Side-chain substitutions in a nanobody against a phage related protein

The nanobody studied here covers a patch of its target, a phage related protein, where helical segments meet neighbouring loops. The helices present isoleucine and methionine side chains flanked by lysines, while the loops supply an aspartate, a threonine and a phenylalanine. All structures and effects on binding described below are computed, and however reasonable they seem, none has been measured.

Target sequence: MSVHFIEEAVKAKDIPQLLTFLSLITQGLQEALITQDVKAGEAVDPDLKKRVTVLAISYMKRCGDKGKSQFLSEILVPALGTHKTFVDCTDEDFRLVEAKLLEQSDA

Starting nanobody sequence: QLQLVESGGGLVQAGGSMRLSCAASGSIDWWTMGWHRQAPGKQRELVAAIEDGRWKYDDSVKGRFTISRDNTKNTVYLQMNSLKVEDTAVYYCARGFEFDPDAYLYWGQGTQVTVSS

Backbone model:
């Protein structure tokens, strides 16, 4: 479906056709988000992810019951500049988190 | 040291129901709590997980299993309905930081669930 057909429907004020386009666009966005979750752009090195996960777990265990919140505030957000889940992290993100975790273990 | 103790497992006929409980010796607030299972000869897999305001279920259990928690009792539950022979496994309670199956820090001893035909 091309932009040209959408423009023609707008010019004609064809409400049923515009609703059809909106539905198709919404469905396509939902499918793209689901497909993105299957890591189309997130080919992560599993050894790197596993190593960082082990370091993160060790950090959180040292912090006790506040370990998740301390990991987020002291490691993840400072390393990445924003909150991300590990599902959304790239190899570069994991390297930044690893560097921050190793920095804290030297303190 | 955090301890997680599962209970409620046992033998049940296919089509039956069973409720698992997991008592935590510490707070479960702010953490992701999950039920994992491991069938003989298979890798451990995430079955269901819950954190504040969110849930995740494996596709094989959607509509049959319900995870819930009671933060005042530091307890997590797994209600299992319409049980199938393929649900036979050791079920582990775990506390972690994300829904990712590799993101769990603390594990219980496990409770056996056996579904007979």
């Amino acid at each position: 479906m091309s932009v040209h057909f959408i423009e023609e429907a707008v010019k004609a004020k064809d409400i049923p056709q515009l609703l059809t386009f909106l539905s198709l666009i919404t469905q396509g966005l939902q499918e793209a988000l689901i497909t993105q979750d299957v890591k189309a752009g997130e080919a992560v090195d599993p050894d790197l992810k596993k190593r960082v996960t082990v370091l993160a777990i060790s950090y959180m265990k040292r912090c006790g019951d506040k370990g998740k919140s301390q990991f987020l505030s002291e490691i993840l957000v400072p390393a990445l500049g924003t909150h991300k889940t590990f599902v959304d992290c790239t190899d570069e993100d994991f390297r930044l988190v690893e560097a921050k975790l190793l920095e804290q273990s030297d303190a | 040291q955090l301890q997680l103790v599962e209970s409620g497992g046992g033998l049940v006929q296919a089509g039956g129901s069973m409720r698992l409980s997991c008592a935590a010796s510490g707070s479960i607030d702010w953490w992701t709590m999950g039920w994992h299972r491991q069938a003989p000869g298979k890798q451990r897999e995430l079955v269901a997980a819950i954190e504040d305001g969110r849930w995740k279920y494996d596709d094989s259990v959607k509509g049959r299993f319900t995870i819930s928690r009671d933060n005042t009792k530091n307890t997590v539950y797994l209600q299992m309905n319409s049980l199938k022979v393929e649900d036979t496994a050791v079920y582990y309670c775990a506390r972690g930081f994300e829904f990712d199956p590799d993101a769990y820090l603390y594990w219980g001893q496990g409770t056996q669930v056996t579904v007979s035909s």

Residues are numbered sequentially along each chain, without an antibody numbering scheme. Each round makes one substitution in the binder and compares the variant with the best design so far, from which it is made.

1. Glutamate 98 to tyrosine alters a CDR3 residue that rests against the target's Thr85 and Phe86 and hydrogen bonds to the Phe86 backbone. The variant ranks worse than the starting design and cannot be placed reliably on the target. A carboxylate is well suited to accepting a hydrogen bond from an exposed backbone, and a bulky phenol probably cannot reproduce that geometry.

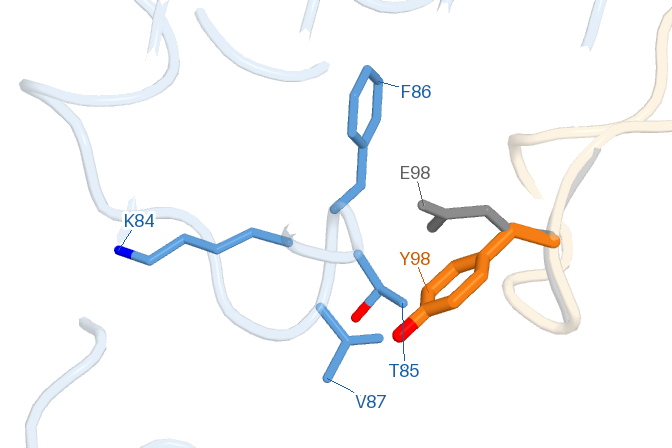
Glutamate 98 to tyrosine, with the old side chain in gray, the new one in orange, and target residues Lys84, Thr85, Phe86 and Val87 in blue. Throughout, dashed lines are the polar contacts of just the one model drawn; only those that persist from model to model count as bonds in the text.

2. In CDR1, tryptophan 31 to tyrosine replaces a ring that lies against the target's Asp65, Gly67 and Lys68 and donates a hydrogen bond to the Asp65 backbone. The substitution is predicted to diminish binding, and no dependable pose emerges. Tyrosine is also an aromatic donor, but its smaller ring and differently placed polar group may be unable to cover this stretch and reach its backbone at once.

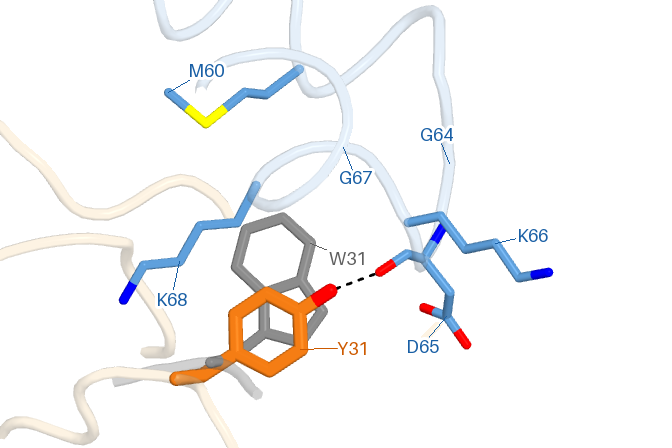
Tryptophan 31 to tyrosine beside target residues Met60, Asp65, Gly67 and Lys68.

3. Phenylalanine 97 to tyrosine adds a hydroxyl to a CDR3 ring seated among the target's Ile57, Met60, Lys68 and Phe86, at a position whose backbone hydrogen bonds to Lys68. The modelled interface deteriorates, leaving the binder's placement uncertain. These surroundings are largely nonpolar, so the hydroxyl would probably lose its water without finding a partner, or simply lack room.

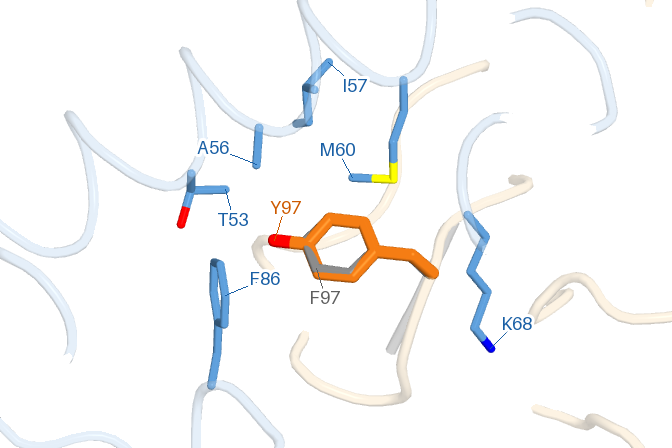
Phenylalanine 97 to tyrosine among target residues Thr53, Ile57, Met60, Lys68 and Phe86.

4. Leucine 105 to phenylalanine enlarges a CDR3 residue that touches Ile57, Met60 and Lys61 on a target helix and hydrogen bonds through its own backbone to Lys61. This variant ranks better and becomes the best design so far. The ring meets the same residues, although the backbone hydrogen bond is gone. A broader nonpolar face plausibly covers this side of the helix, including the aliphatic stem of the lysine, more fully.

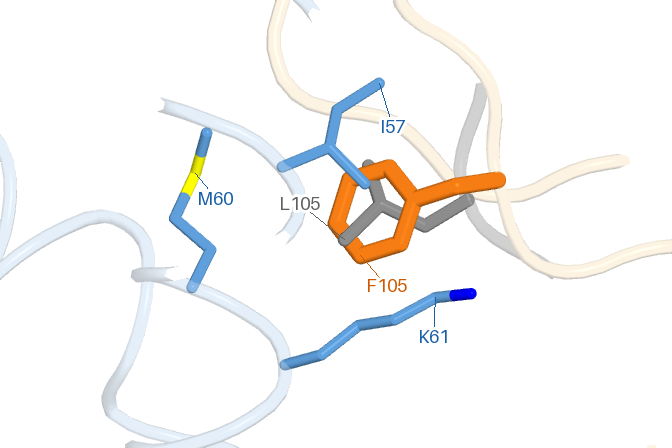
Leucine 105 to phenylalanine against target residues Ile57, Met60 and Lys61.

5. Aspartate 100 to tryptophan replaces a CDR3 residue that forms a salt bridge with the target's Lys49. The change is predicted to destabilize the complex, and the variant has no well-defined pose. Because a charge is removed and a large ring added together, the result cannot be assigned to the salt bridge. The indole may simply be too bulky for this part of the loop.

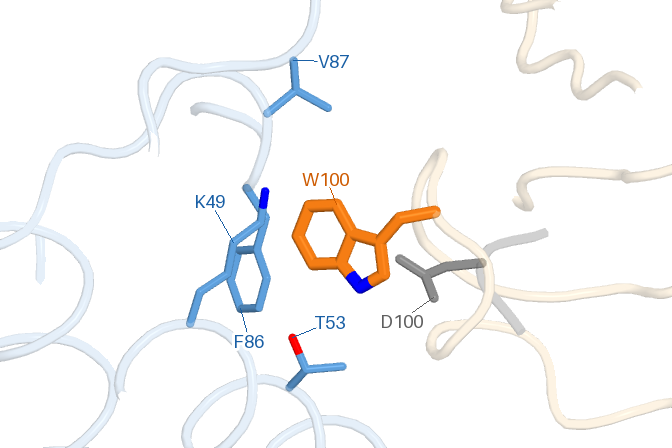
Aspartate 100 to tryptophan near target residues Lys49, Thr53, Phe86 and Val87.

6. Phenylalanine 105 to aspartate puts a short acidic side chain where the ring covers the target's Ile57, Met60 and Lys61. The design ranks worse, and its contacts cannot be assigned with confidence. Although a lysine is close by, any attraction to it apparently fails to repay the loss of nonpolar packing and the cost of holding a charge against isoleucine and methionine.

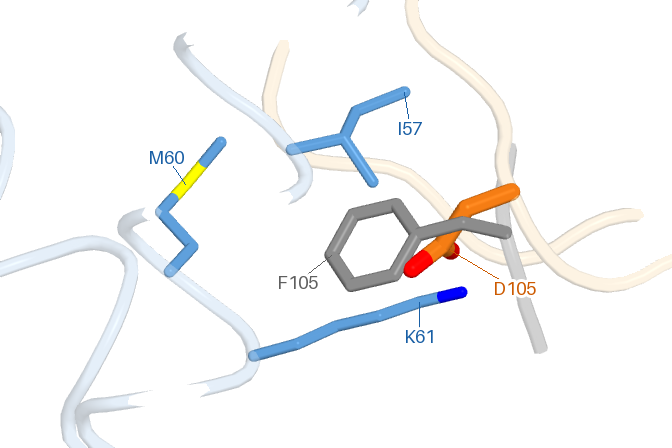
Phenylalanine 105 to aspartate with target residues Ile57, Met60 and Lys61.

7. Aspartate 52 to serine changes a CDR2 residue that has no persistent contact with the target. The ranking is essentially unchanged, and aspartate is retained. Serine finds no lasting partner either, although the modelled binder shifts its position on the target. The tie suggests that the charge matters little here, but the shift makes the comparison harder to interpret.

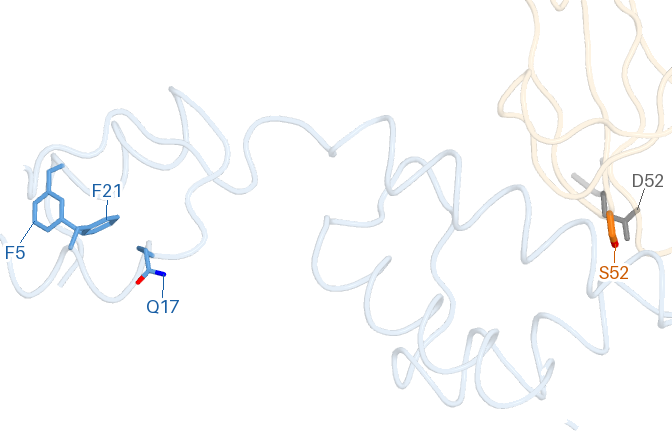
Aspartate 52 to serine, shown with target residues Phe5, Gln17 and Phe21.

8. Phenylalanine 105 to methionine exchanges the ring lying on the target's Ile57, Met60 and Lys61 for a flexible thioether chain. Predicted binding stays about the same, so phenylalanine remains. Methionine touches the same residues and restores the backbone hydrogen bond to Lys61. Aromaticity therefore seems dispensable if the side chain is nonpolar and reaches far enough. The hydrogen bond does not appear to decide the order, since the lower-ranked leucine also makes it.

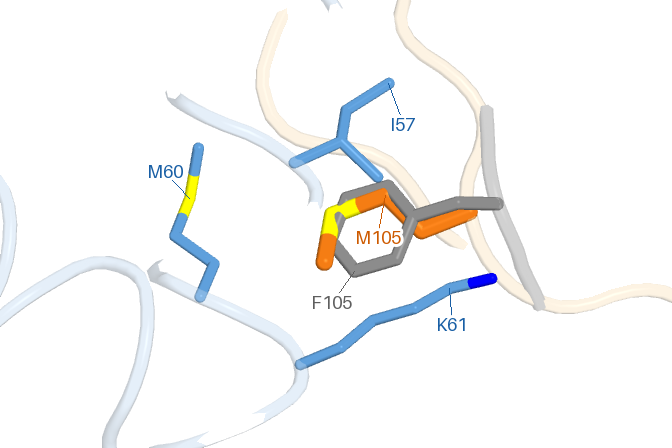
Phenylalanine 105 to methionine alongside target residues Ile57, Met60 and Lys61.

9. Glycine 53 to phenylalanine adds a large side chain at a CDR2 position that does not consistently touch the target. The variant ranks level with the best design so far and is not carried forward. The binder's pose moves, yet the ring acquires no stable contact. Added hydrophobic surface presumably offers little unless it has something to settle against.

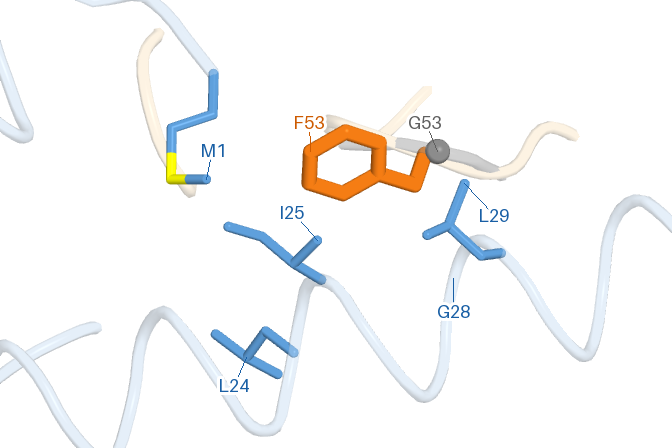
Glycine 53 to phenylalanine, shown with target residues Met1, Leu24, Ile25 and Leu29.

10. Aspartate 102 to lysine reverses the charge of a CDR3 residue that only grazes the target's Thr53 and Ile57. The substitution is predicted to diminish binding, and no trustworthy arrangement of the complex results. Such faint contacts do not explain the loss. Repulsion from the lysines around this target surface is one possibility, and a role for the aspartate in shaping CDR3 is another.

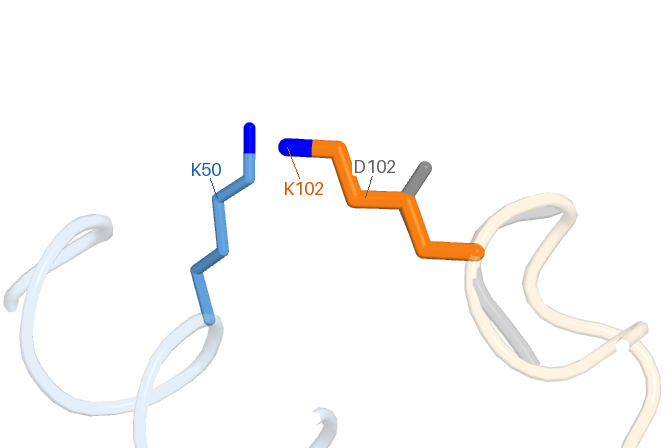
Aspartate 102 to lysine, drawn with target residue Lys50.

11. Arginine 95 to tryptophan acts at the start of CDR3, where the arginine forms a salt bridge with the target's Asp65. The modelled interface deteriorates, and the binder has no clear placement. A neutral indole cannot supply the positive charge that complements this loop aspartate, and its rigid bulk may also disturb the base of CDR3.

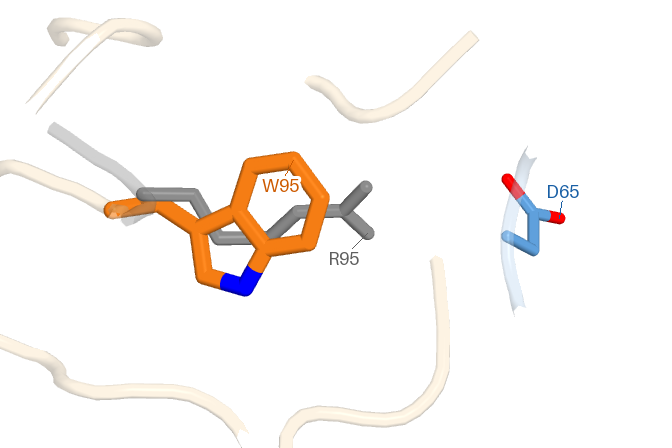
Arginine 95 to tryptophan next to target residue Asp65.

12. Phenylalanine 97 to leucine shrinks a residue that, in the best design so far, contacts the target's Thr53, Ile57, Met60, Lys68 and Phe86. The variant ranks worse, with a pose too uncertain to interpret. Leucine preserves the nonpolar character, so hydrophobicity alone seems insufficient. Taken with the tyrosine result, this points to a pocket that matches the size and flat shape of an unsubstituted phenyl ring.

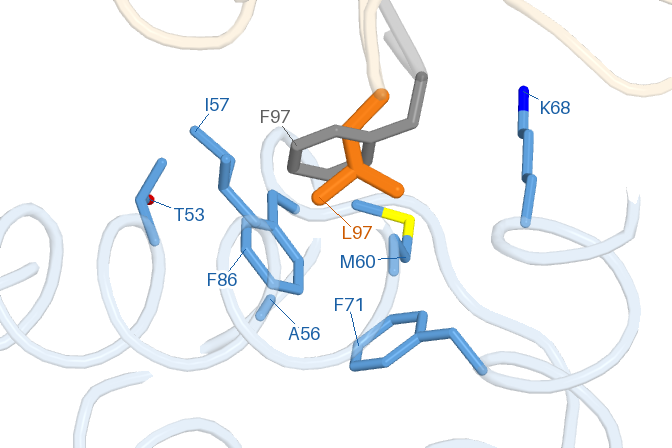
Phenylalanine 97 to leucine among target residues Thr53, Ile57, Met60, Lys68, Phe71 and Phe86.

13. Glutamate 98 to serine places a small polar group where the glutamate lies along the target's Thr85 and Phe86 and bonds to the Phe86 backbone. This is predicted to destabilize the complex, and no reliable contacts can be read from the model. Serine can form hydrogen bonds but is probably too short to reach the target loop. As tyrosine also ranks below glutamate, the position appears to depend on length and a carboxylate together.

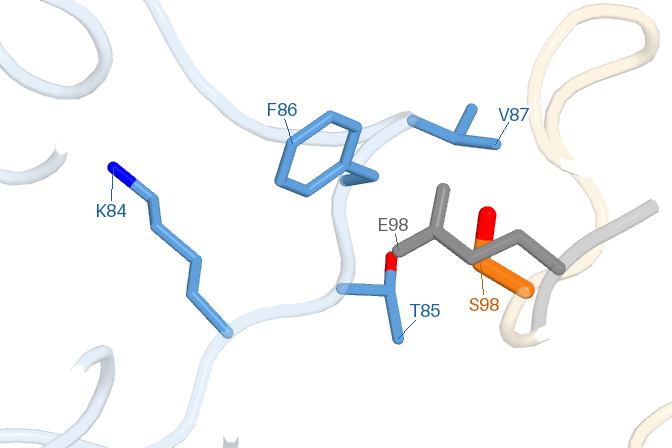
Glutamate 98 to serine beside target residues Lys84, Thr85, Phe86 and Val87.

14. Tryptophan 55 to threonine removes a large CDR2 ring that makes no sustained contact with the target. The modelled interface improves, and the substitution is carried forward. Threonine also stays clear of the target, but in CDR1 the binder's Trp30 now leans on the target's Lys68 and Ser69. The effect thus seems indirect, perhaps a resettling of neighbouring loops, and the contacts do not establish its cause.

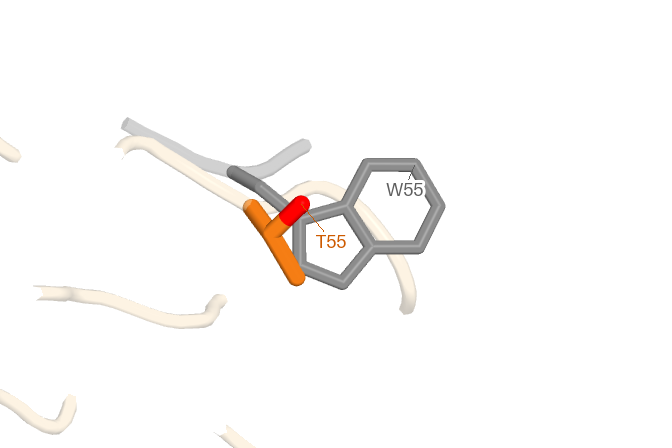
Tryptophan 55 to threonine, with no target residue near enough to be drawn.

15. Tryptophan 30 to glutamine changes a CDR1 residue that now lies against the target's Lys68, Ser69 and Leu72 and hydrogen bonds through its backbone to Lys68. The substitution is predicted to boost binding and joins the best design so far. Glutamine keeps the backbone bond and gives up the packing, so added contact cannot account for the gain. A flexible polar side chain may suit this partly polar spot better than an indole. The result also cautions against crediting the previous round's gain to the packing of the binder's Trp30.

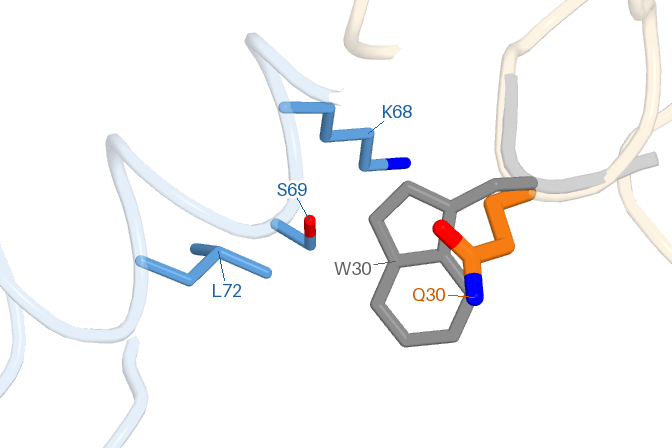
Tryptophan 30 to glutamine near target residues Lys68, Ser69 and Leu72.

16. Phenylalanine 97 to aspartate introduces a carboxylate where the ring sits among the target's Thr53, Ile57, Met60, Lys68 and Phe86. The variant ranks far worse and has no credible pose. Aspartate probably incurs both penalties suggested by the earlier substitutions here, leaving the pocket underfilled while bringing a strongly hydrated group into nonpolar surroundings.

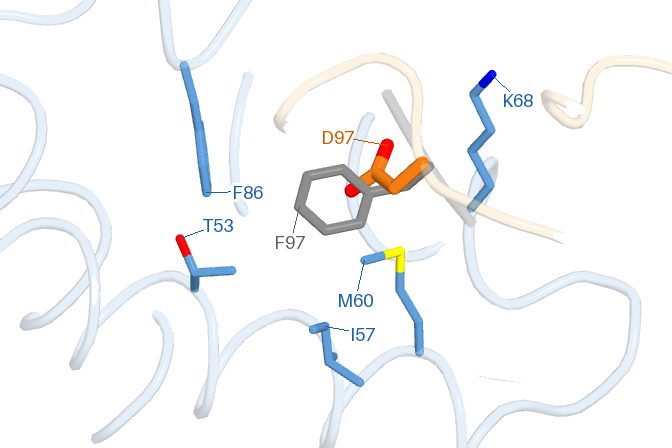
Phenylalanine 97 to aspartate among target residues Thr53, Ile57, Met60, Lys68 and Phe86.

17. Phenylalanine 105 to isoleucine puts a branched aliphatic side chain in place of the ring on the target's Ile57, Met60 and Lys61. The modelled interface deteriorates, and phenylalanine stays. Isoleucine reaches the same residues, but the binder's Trp31 loses contact with the target's Met60, and the binder's Phe97 with the target's Ile57. A shorter side chain that branches close to the backbone may change how the binder sits on the helix, loosening the packing of its neighbours.

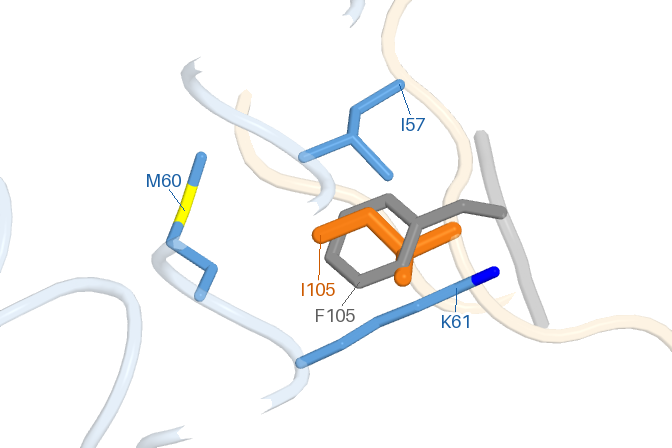
Phenylalanine 105 to isoleucine against target residues Ile57, Met60 and Lys61.

18. Glycine 26 to histidine gives a side chain to a CDR1 position in marginal contact with the target's Asp65. The predicted stability of the complex is about the same, and glycine is kept. Histidine does rest against Asp65, but this contact may be too exposed to contribute much, or may only offset the loss of glycine's backbone freedom.

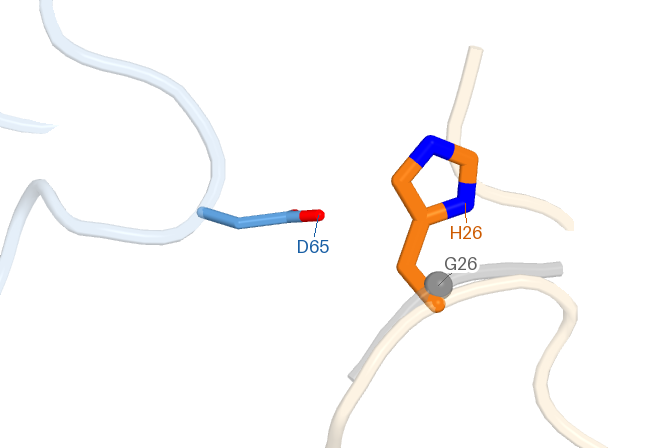
Glycine 26 to histidine beside target residue Asp65.

19. Aspartate 100 to glycine removes the CDR3 side chain that pairs with the target's Lys49. The change is predicted to stabilize the complex and is adopted. Glycine itself has no regular contact with the target, but the binder's Glu98 gains a hydrogen bond to the backbone of the target's Val87, and the binder's Ser27 settles against the target's Asp65. Meanwhile, the binder's Phe97 ceases to pack against the target's Lys68. Glycine may let CDR3 bend into a closer fit that outweighs the salt bridge. Since tryptophan also removes the charge yet ranks worse, size or flexibility is the likelier determinant here.

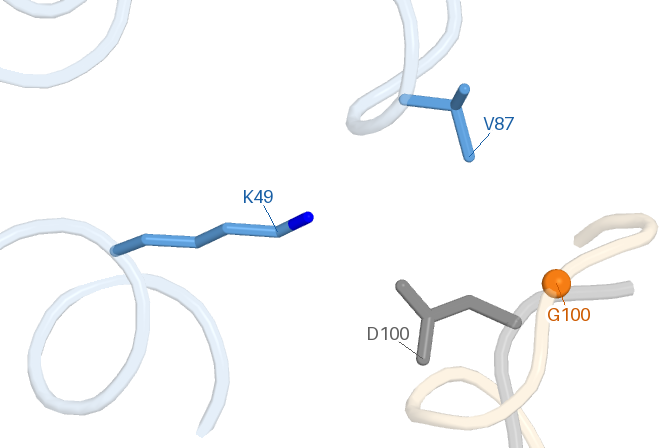
Aspartate 100 to glycine with target residues Lys49 and Val87.

The best design overall is that of round 19, which combines leucine 105 to phenylalanine, tryptophan 55 to threonine, tryptophan 30 to glutamine and aspartate 100 to glycine. It ranks far better than the starting design, and its interface is predicted with confidence.

Final nanobody sequence: QLQLVESGGGLVQAGGSMRLSCAASGSIDQWTMGWHRQAPGKQRELVAAIEDGRTKYDDSVKGRFTISRDNTKNTVYLQMNSLKVEDTAVYYCARGFEFGPDAYFYWGQGTQVTVSS

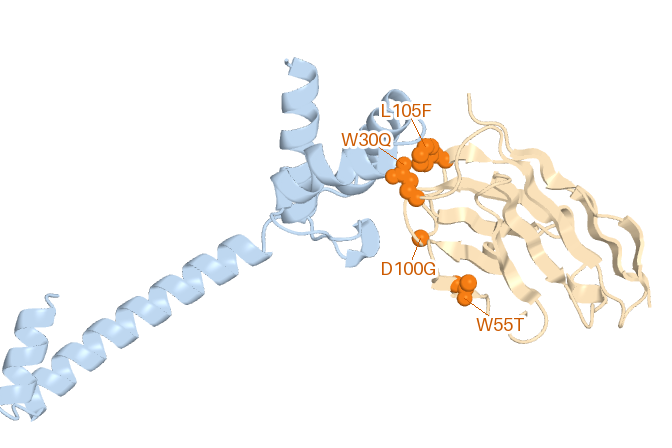
The whole final complex, with the target in pale blue, the binder in pale orange, and the side chains that differ from the start as orange spheres.

Against this target, the predictions favor a binder whose CDR3 covers the nonpolar surface formed by the target's Ile57, Met60 and Phe86. Binder position 97 calls for phenylalanine, which outranks tyrosine, leucine and especially aspartate. Position 105, which in the final model lies on the target's Ile57 and Lys61, is more tolerant but prefers a nonpolar side chain with reach, either phenylalanine or methionine. From CDR1, the binder's Trp31 extends the packing over the target's Met60, Asp65, Gly67 and Lys68, and is favored over tyrosine.

Around this core, the predictions favor specific polar partners on the binder: Glu98 for the backbone of the target's Phe86 and Val87, and Arg95 for the target's Asp65. The binder's Glu51 pairs with the target's Lys68 and its Tyr106 rests on the target's Lys61, although neither is tested by substitution. Elsewhere in the binder, smaller residues are preferred at several positions, with glutamine at 30, threonine at 55 and glycine at 100, even where a direct contact is given up. The changes to avoid are acidic residues at 97 and 105, leucine or isoleucine at 105, tyrosine or serine at 98, tryptophan at 95 or 100, and lysine in place of the binder's Asp102.